# Designing a minibinder against a SusE domain protein

The target is a SusE outer membrane protein domain-containing protein from Chitinophagaceae.

Target sequence: MKSYINRFSFFAVILFLFACEKVENKINYKSGTNPTLTGSTTTVRLEAGEESNVALRLSWTNPNYQFTTGLSSHDVKYTLEIDTLGANFSSSKKYTTAFSKDLSKTYTVGELNGILGNTMRLQLDPRRSYTFQARITSSLGVNTDAVPLVSNIITFTTSPFPPPPKVAVPTGGTLWATGDAFASGWQNPLPSPYSTSQQFTRVSTTKYELTVSMPSGGNYKLIQTQGDWGTQYHMLTGGTWAGGELEKRDADPGFPGPPAAGNYKITVDFQLGVFSVVKL

Starting binder sequence: DERKELKKLLKELKKLLKKLKKKGDPAAEIVAVFVQMAKYALADKNLSDSMARNIARFIRRKLKEIES

Computed backbone of the complex, before any changes:
Amino acid sequence: MKSYINRFSFFAVILFLFACEKVENKINYKSGTNPTLTGSTTTVRLEAGEESNVALRLSWTNPNYQFTTGLSSHDVKYTLEIDTLGANFSSSKKYTTAFSKDLSKTYTVGELNGILGNTMRLQLDPRRSYTFQARITSSLGVNTDAVPLVSNIITFTTSPFPPPPKVAVPTGGTLWATGDAFASGWQNPLPSPYSTSQQFTRVSTTKYELTVSMPSGGNYKLIQTQGDWGTQYHMLTGGTWAGGELEKRDADPGFPGPPAAGNYKITVDFQLGVFSVVKL
Amino acid sequence: DERKELKKLLKELKKLLKKLKKKGDPAAEIVAVFVQMAKYALADKNLSDSMARNIARFIRRKLKEIES
Repeated sequence: MKSYINRFSFFAVILFLFACEKVENKINYKSGTNPTLTGSTTTVRLEAGEESNVALRLSWTNPNYQFTTGLSSHDVKYTLEIDTLGANFSSSKKYTTAFSKDLSKTYTVGELNGILGNTMRLQLDPRRSYTFQARITSSLGVNTDAVPLVSNIITFTTSPFPPPPKVAVPTGGTLWATGDAFASGWQNPLPSPYSTSQQFTRVSTTKYELTVSMPSGGNYKLIQTQGDWGTQYHMLTGGTWAGGELEKRDADPGFPGPPAAGNYKITVDFQLGVFSVVKL
Repeated sequence: DERKELKKLLKELKKLLKKLKKKGDPAAEIVAVFVQMAKYALADKNLSDSMARNIARFIRRKLKEIES
């Protein structure tokens, strides 16, 4: 009886150790097949006014992750990377997104143009054609990214159009500065001569320039229409008299006037949502 | 109620303008500019409380400078 109890306890400990080891070693990764990535075209048409049209469809294959227990039952995560050709997916502006289970993604003209121009923040010249590279990486685990398998690289060429300006342009194409940073004070409508001397020149669809004498100090706002304060622009927090970000909103702070009297060039870039001021 | 304060200021400016014009005081031209500024601002249906306050503060500061 005493010998039987000791042998039983030792046998139970051995069985427990085998059961634990057996469970822990039953599930081993065996294999997977790298995804194959395919694009619907290598020359992508991006045209303003066609934003809802299909631009590019990407399709890829399931890696079919194999374990000693059979095919994995986990949802496969697919990470898409898009970068400029030649960057080898290492640029600071690389676009990355992920899908769960999905084996394709269709991009409309608006979506893809927005990614290339706005999300990736590329300074794209609309007169130029650019070539991009893309790849898919499959993995297991949302946060662990286990057993990564990288696809082939595809390329596509396109000529993106400018995305919508970051800050809405003046609706009528006119812009004035007014406030106590100018000789006019806070007049609106601006009387002569201020209606001319404080009016910006439109140098492009999204860029406005003003060369003007400023007395020093004070603050100002930008107005689109004489006699209307409601459609103004103001400076975002963190700017200085020399530059910063702006938005279209009736709010404070205004733009600060320069520290010294003189002639200045004020530039507003609505595409990027910034202004700059240079003493001449 | 910053529009109400600017309306009150406009009434004060109109009274001051009338007084200065009767005296032949050269400050009448400057006060006339402030009357016009306040009057046009109040005619703008899109005038916000923030802008009404900014305009009123500017005018009151300039009037104080004229008195000194």

All structures and binding changes here are computed by a model, not measured.

## Methionine, glutamine and tyrosine in place of Gln36, Asn46 and Met51

Problem: Binder Gln36 grazes target Gln187, Asn46 hydrogen-bonds to target Asp228, and Met51 rests against target Trp186, Lys221 and Trp229. What do these three substitutions do together?

Solution: Predicted binding is weaker, and the model finds no reliable pose. Tyrosine may crowd the tryptophans, but no single substitution can be blamed.

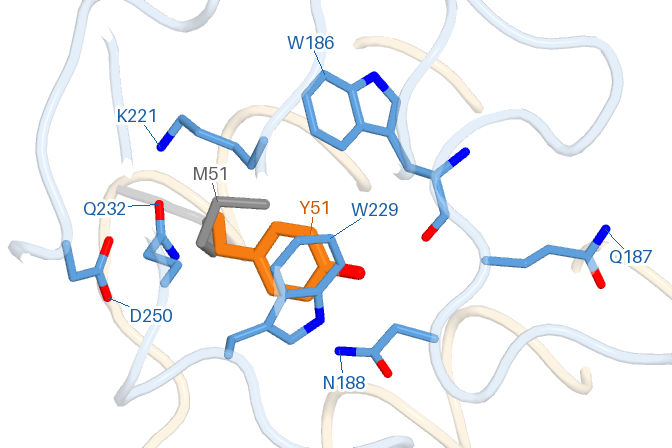
Tyrosine (orange) in place of Met51 (gray), overlaid on the earlier pose near target Trp186 and Trp229 (blue). Throughout, dashed lines are the polar contacts of just the one model drawn; the description keeps to bonds found in a majority of the models.

## Tyrosine in place of Ile55

Problem: Ile55, on binder helix 3, touches target Trp229. How does an aromatic ring fare here?

Solution: It weakens predicted binding and leaves the pose uncertain. The space beside the tryptophan may suit only a compact side chain.

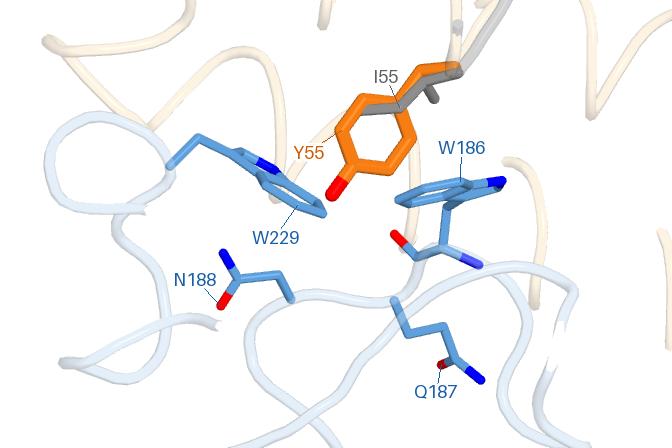
Tyrosine in place of Ile55, overlaid on the earlier pose near target Trp229.

## Arginine in place of Asp44

Problem: Asp44, in a binder loop, hydrogen-bonds to the backbone of target Trp229 but lies near the target's similarly negative Asp228. What does reversing its charge do?

Solution: Predicted binding is weaker, with no dependable pose. Losing the hydrogen bond could outweigh any relief from repulsion.

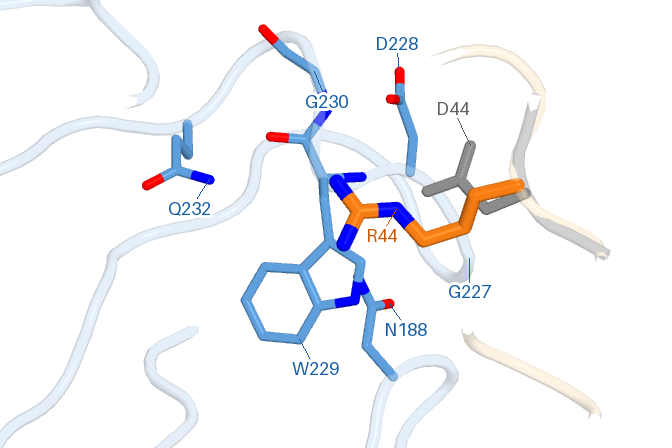
Arginine in place of Asp44, overlaid on the earlier pose near target Asp228 and Trp229.

## Asparagine in place of Asp44

Problem: What if binder Asp44 keeps roughly its shape beside target Asp228 and Trp229 but becomes neutral?

Solution: Predicted binding again weakens, and the pose is unresolved. Aspartate may accept the backbone hydrogen bond better than an amide does.

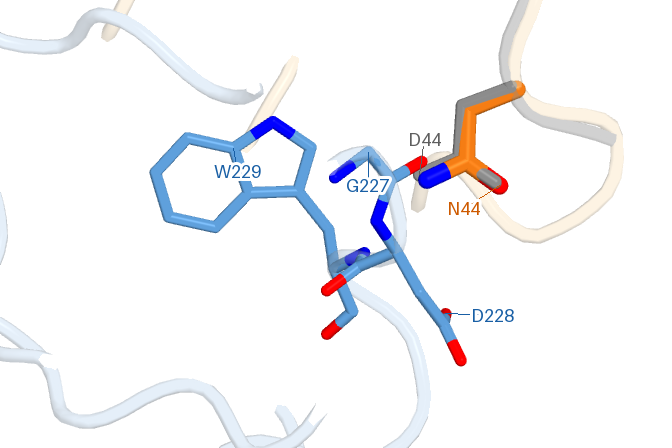
Asparagine in place of Asp44, overlaid on the earlier pose near target Asp228 and Trp229.

## Isoleucine in place of Met37

Problem: Met37, on binder helix 2, lies against target Trp186 and Gln187. How does a branched hydrophobic residue compare?

Solution: The design has weaker predicted binding and cannot be placed confidently. Flexible methionine may follow this surface more closely.

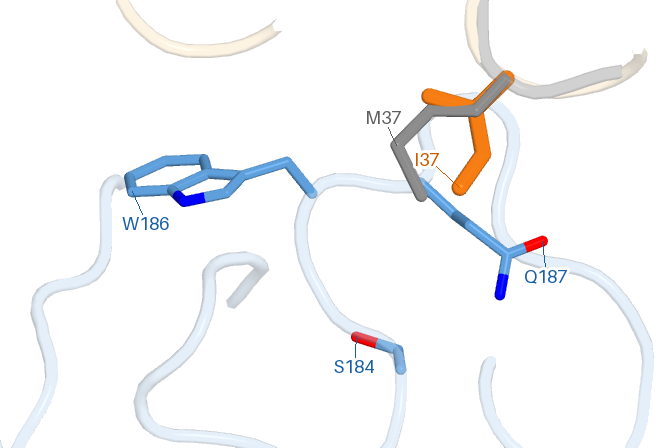
Isoleucine in place of Met37, overlaid on the earlier pose near target Trp186 and Gln187.

## Isoleucine, arginine and tyrosine in place of Met37, Ser50 and Phe58

Problem: Binder Met37 touches target Trp186 and Gln187, Ser50 hydrogen-bonds to target Asp252, and Phe58 covers target Asp180, Gly185 and Trp186. What follows from changing all three?

Solution: Predicted binding is weaker, without a reliable pose. Isoleucine, unfavorable alone, may contribute.

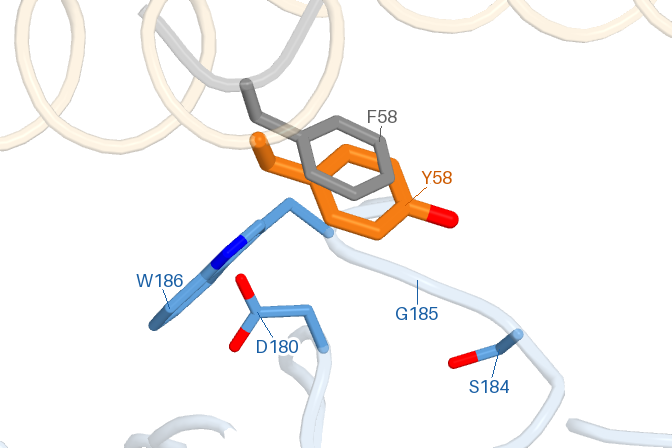
Tyrosine in place of Phe58, near target Asp180, Gly185 and Trp186.

## Asparagine, lysine and glutamate in place of Met51, Arg53 and Asn54

Problem: Binder Met51 contacts target Trp186, Lys221 and Trp229, while binder Arg53 and Asn54 only brush target Asp252. How does this combination fare?

Solution: It gives weaker predicted binding and an uncertain pose. Lost hydrophobic contact and repulsion between glutamate and target Asp252 are both plausible causes.

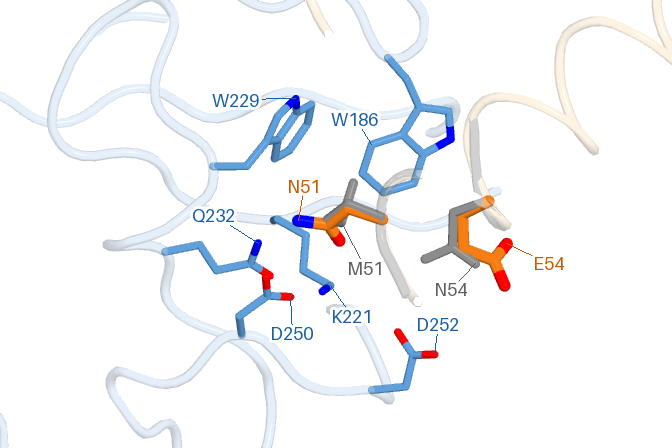
Asparagine and glutamate in place of Met51 and Asn54, overlaid on the earlier pose near target Trp186, Trp229 and Asp252.

## Isoleucine, arginine and tyrosine in place of Met37, Asn54 and Phe58

Problem: Binder Met37 and Phe58 both touch target Trp186, while binder Asn54 scarcely reaches target Asp252. What happens when these three change?

Solution: Predicted binding is far stronger, and this replaces the start as the best design so far. Binder Arg54 forms a salt bridge with target Asp252, hydrogen-bonds to target Asn219 and lies against target Trp186, despite the target's positive Lys221 nearby. Binder Ile37 and Tyr58 keep contact with that tryptophan. Arginine's long reach and charge probably explain much of the gain, though no design isolates it.

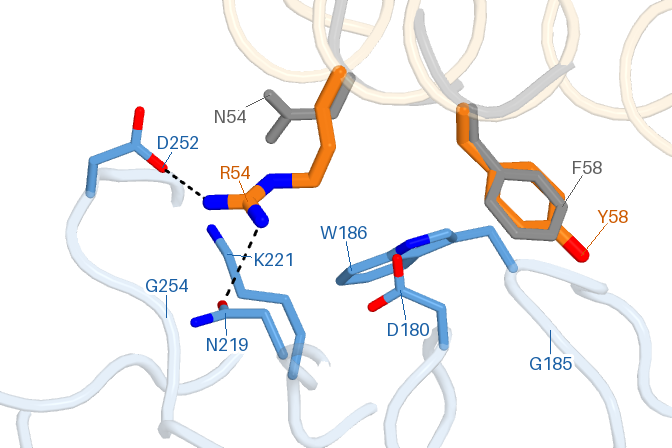
Arginine and tyrosine in place of Asn54 and Phe58, near target Trp186, Asn219 and Asp252.

## Arginine in place of Tyr40

Problem: Tyr40, on binder helix 2, leans on target Pro189. What does a flexible, positive side chain do there?

Solution: Predicted binding is stronger, and the substitution is kept. Arginine touches the same proline, so the contacts do not explain the gain.

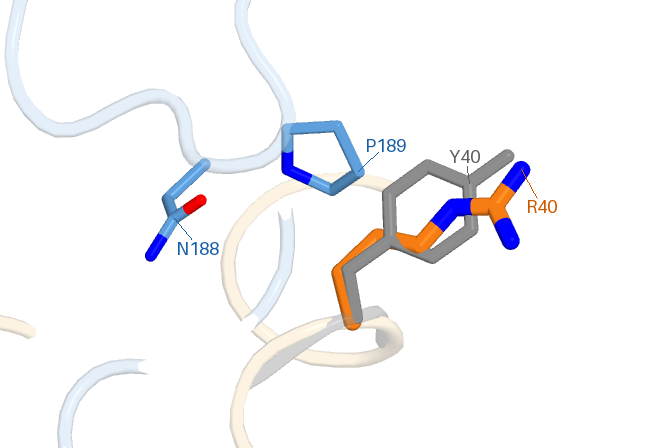
Arginine in place of Tyr40, near target Asn188 and Pro189.

## Arginine in place of Ser50

Problem: Ser50, on binder helix 3, hydrogen-bonds to target Asp252. How does arginine compare?

Solution: Predicted binding weakens, so serine stays. Arginine makes a salt bridge to target Asp252, touches target Ala251 and hydrogen-bonds to the backbone of target Asp250. However, binder Tyr58 loses contact with target Gly185, suggesting that local gains come at a cost elsewhere.

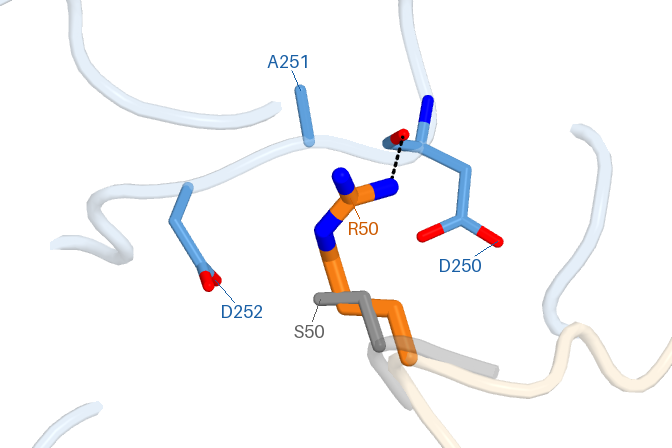
Arginine in place of Ser50, near target Asp250, Ala251 and Asp252.

## Phenylalanine in place of Leu47

Problem: Leu47, in the binder loop, sits against target Trp229. What does a larger hydrophobic residue do?

Solution: Predicted binding is far weaker, and no trustworthy pose emerges. The rigid ring may not fit where leucine does.

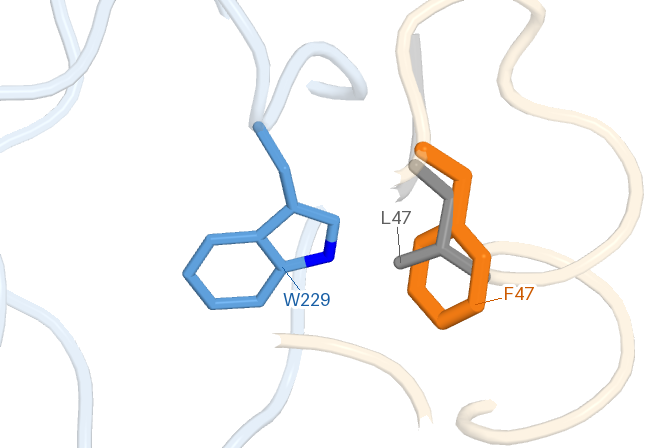
Phenylalanine in place of Leu47, overlaid on the earlier pose near target Trp229.

## Leucine in place of Asp44

Problem: Binder Asp44 still hydrogen-bonds to the backbone of target Trp229. What if it becomes nonpolar?

Solution: The result is far weaker predicted binding. Leucine touches target Gly227 but cannot make the hydrogen bond, and binder Val33, Ile37 and Leu47 lose contact with target Gln187, Trp186 and Trp229, respectively. All three replacements tried here suggest that aspartate anchors the loop.

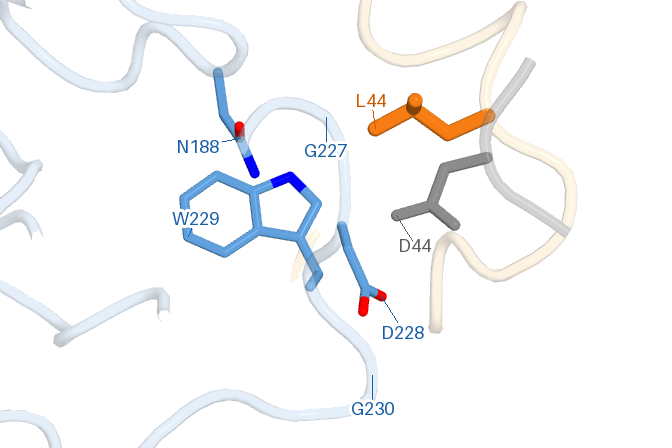
Leucine in place of Asp44, near target Gly227, Asp228 and Trp229.

## Methionine in place of Ile37

Problem: Binder Ile37 touches target Trp186 and Gln187. What does returning to methionine do?

Solution: It strengthens predicted binding and joins the best design so far. Methionine has the same partners, while binder Asp44 gains contact with target Asp228. Methionine probably fits better, which suggests the earlier triple substitution gained despite its isoleucine.

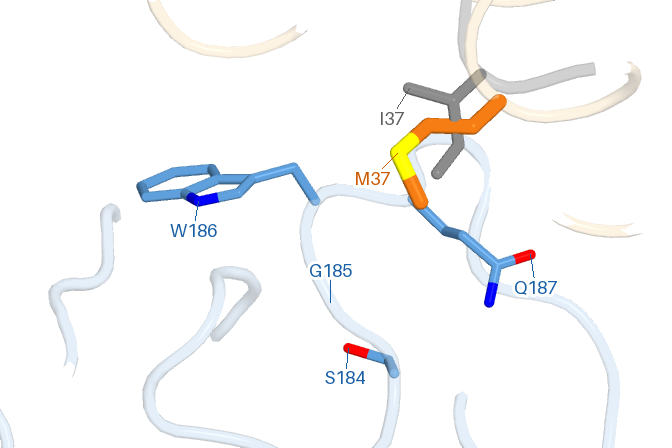
Methionine in place of Ile37, near target Trp186 and Gln187.

## Isoleucine, asparagine and arginine in place of Met37, Arg40 and Ser50

Problem: Binder Met37 contacts target Trp186 and Gln187, Arg40 meets target Pro189, and Ser50 now only grazes target Asp252. How do these substitutions fare together?

Solution: Predicted binding is far weaker, and none is kept. Binder Asn40 still touches the proline and Arg50 forms a salt bridge with target Asp252, but isoleucine misses target Trp186. That loss may matter, though the effects cannot be separated.

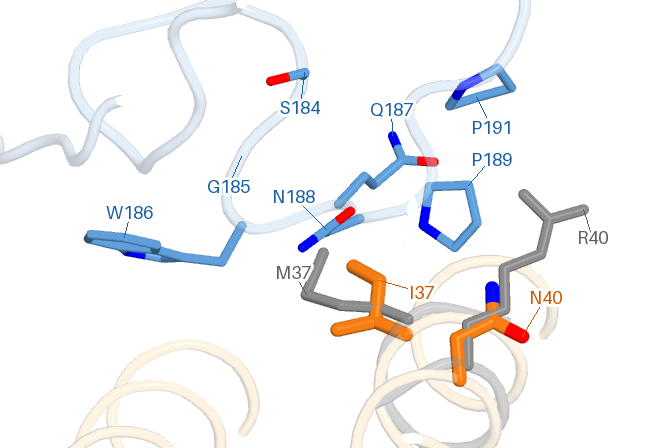
Isoleucine and asparagine in place of Met37 and Arg40, near target Trp186, Gln187 and Pro189.

## Arginine in place of Ser50, with Met37 present

Problem: Binder Ser50 just brushes target Asp252. What does arginine alone do now that binder Met37 is back?

Solution: Predicted binding is about the same, and serine stays. Arginine again reaches target Asp250, Ala251 and Asp252. Its salt bridge may only offset the cost of immobilizing a long side chain.

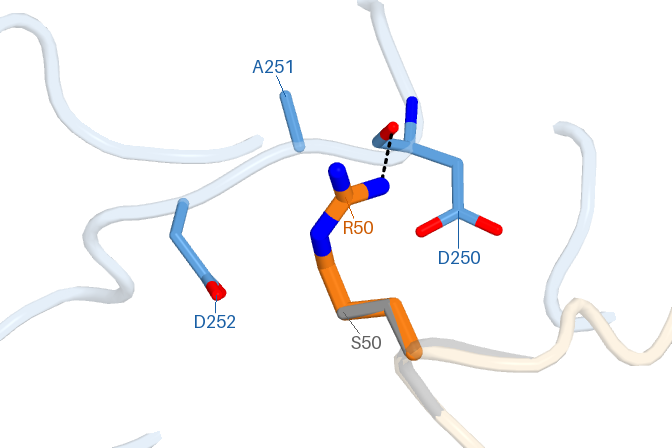
Arginine in place of Ser50, beside target Asp250, Ala251 and Asp252.

## What this target wants from a binder

The best design overall has arginine in place of Tyr40, arginine in place of Asn54 and tyrosine in place of Phe58. Its predicted binding is far stronger than the starting design's, and its interface is modelled with confidence.

Final sequence: DERKELKKLLKELKKLLKKLKKKGDPAAEIVAVFVQMAKRALADKNLSDSMARRIARYIRRKLKEIES

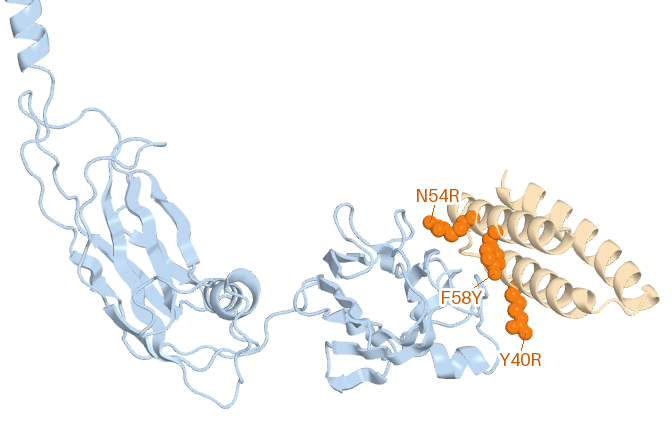
The final complex, with the target pale blue, the binder pale orange and its substituted Arg40, Arg54 and Tyr58 as orange spheres.

The predictions favor nonaromatic hydrophobic side chains around the target's two interface tryptophans: binder Met37 on target Trp186, binder Leu47 and Ile55 on target Trp229, and binder Met51 touching both. Binder Tyr58 adds a ring against target Trp186, though its advantage over phenylalanine is untested alone.

Around this core, they favor arginine at binder position 54 to reach target Asp252 and Asn219, arginine at 40 beside target Pro189, and aspartate at 44 for its backbone hydrogen bond. Binder Asn46, Ser48 and Arg61 supply polar links to target Asp228, Asp250 and Asp180, respectively.

The predictions argue against aromatic rings at binder positions 47 and 55, isoleucine at 37, and replacing Asp44 merely because it neighbors a like charge. Arginine at 50 adds contacts but brings no predicted gain.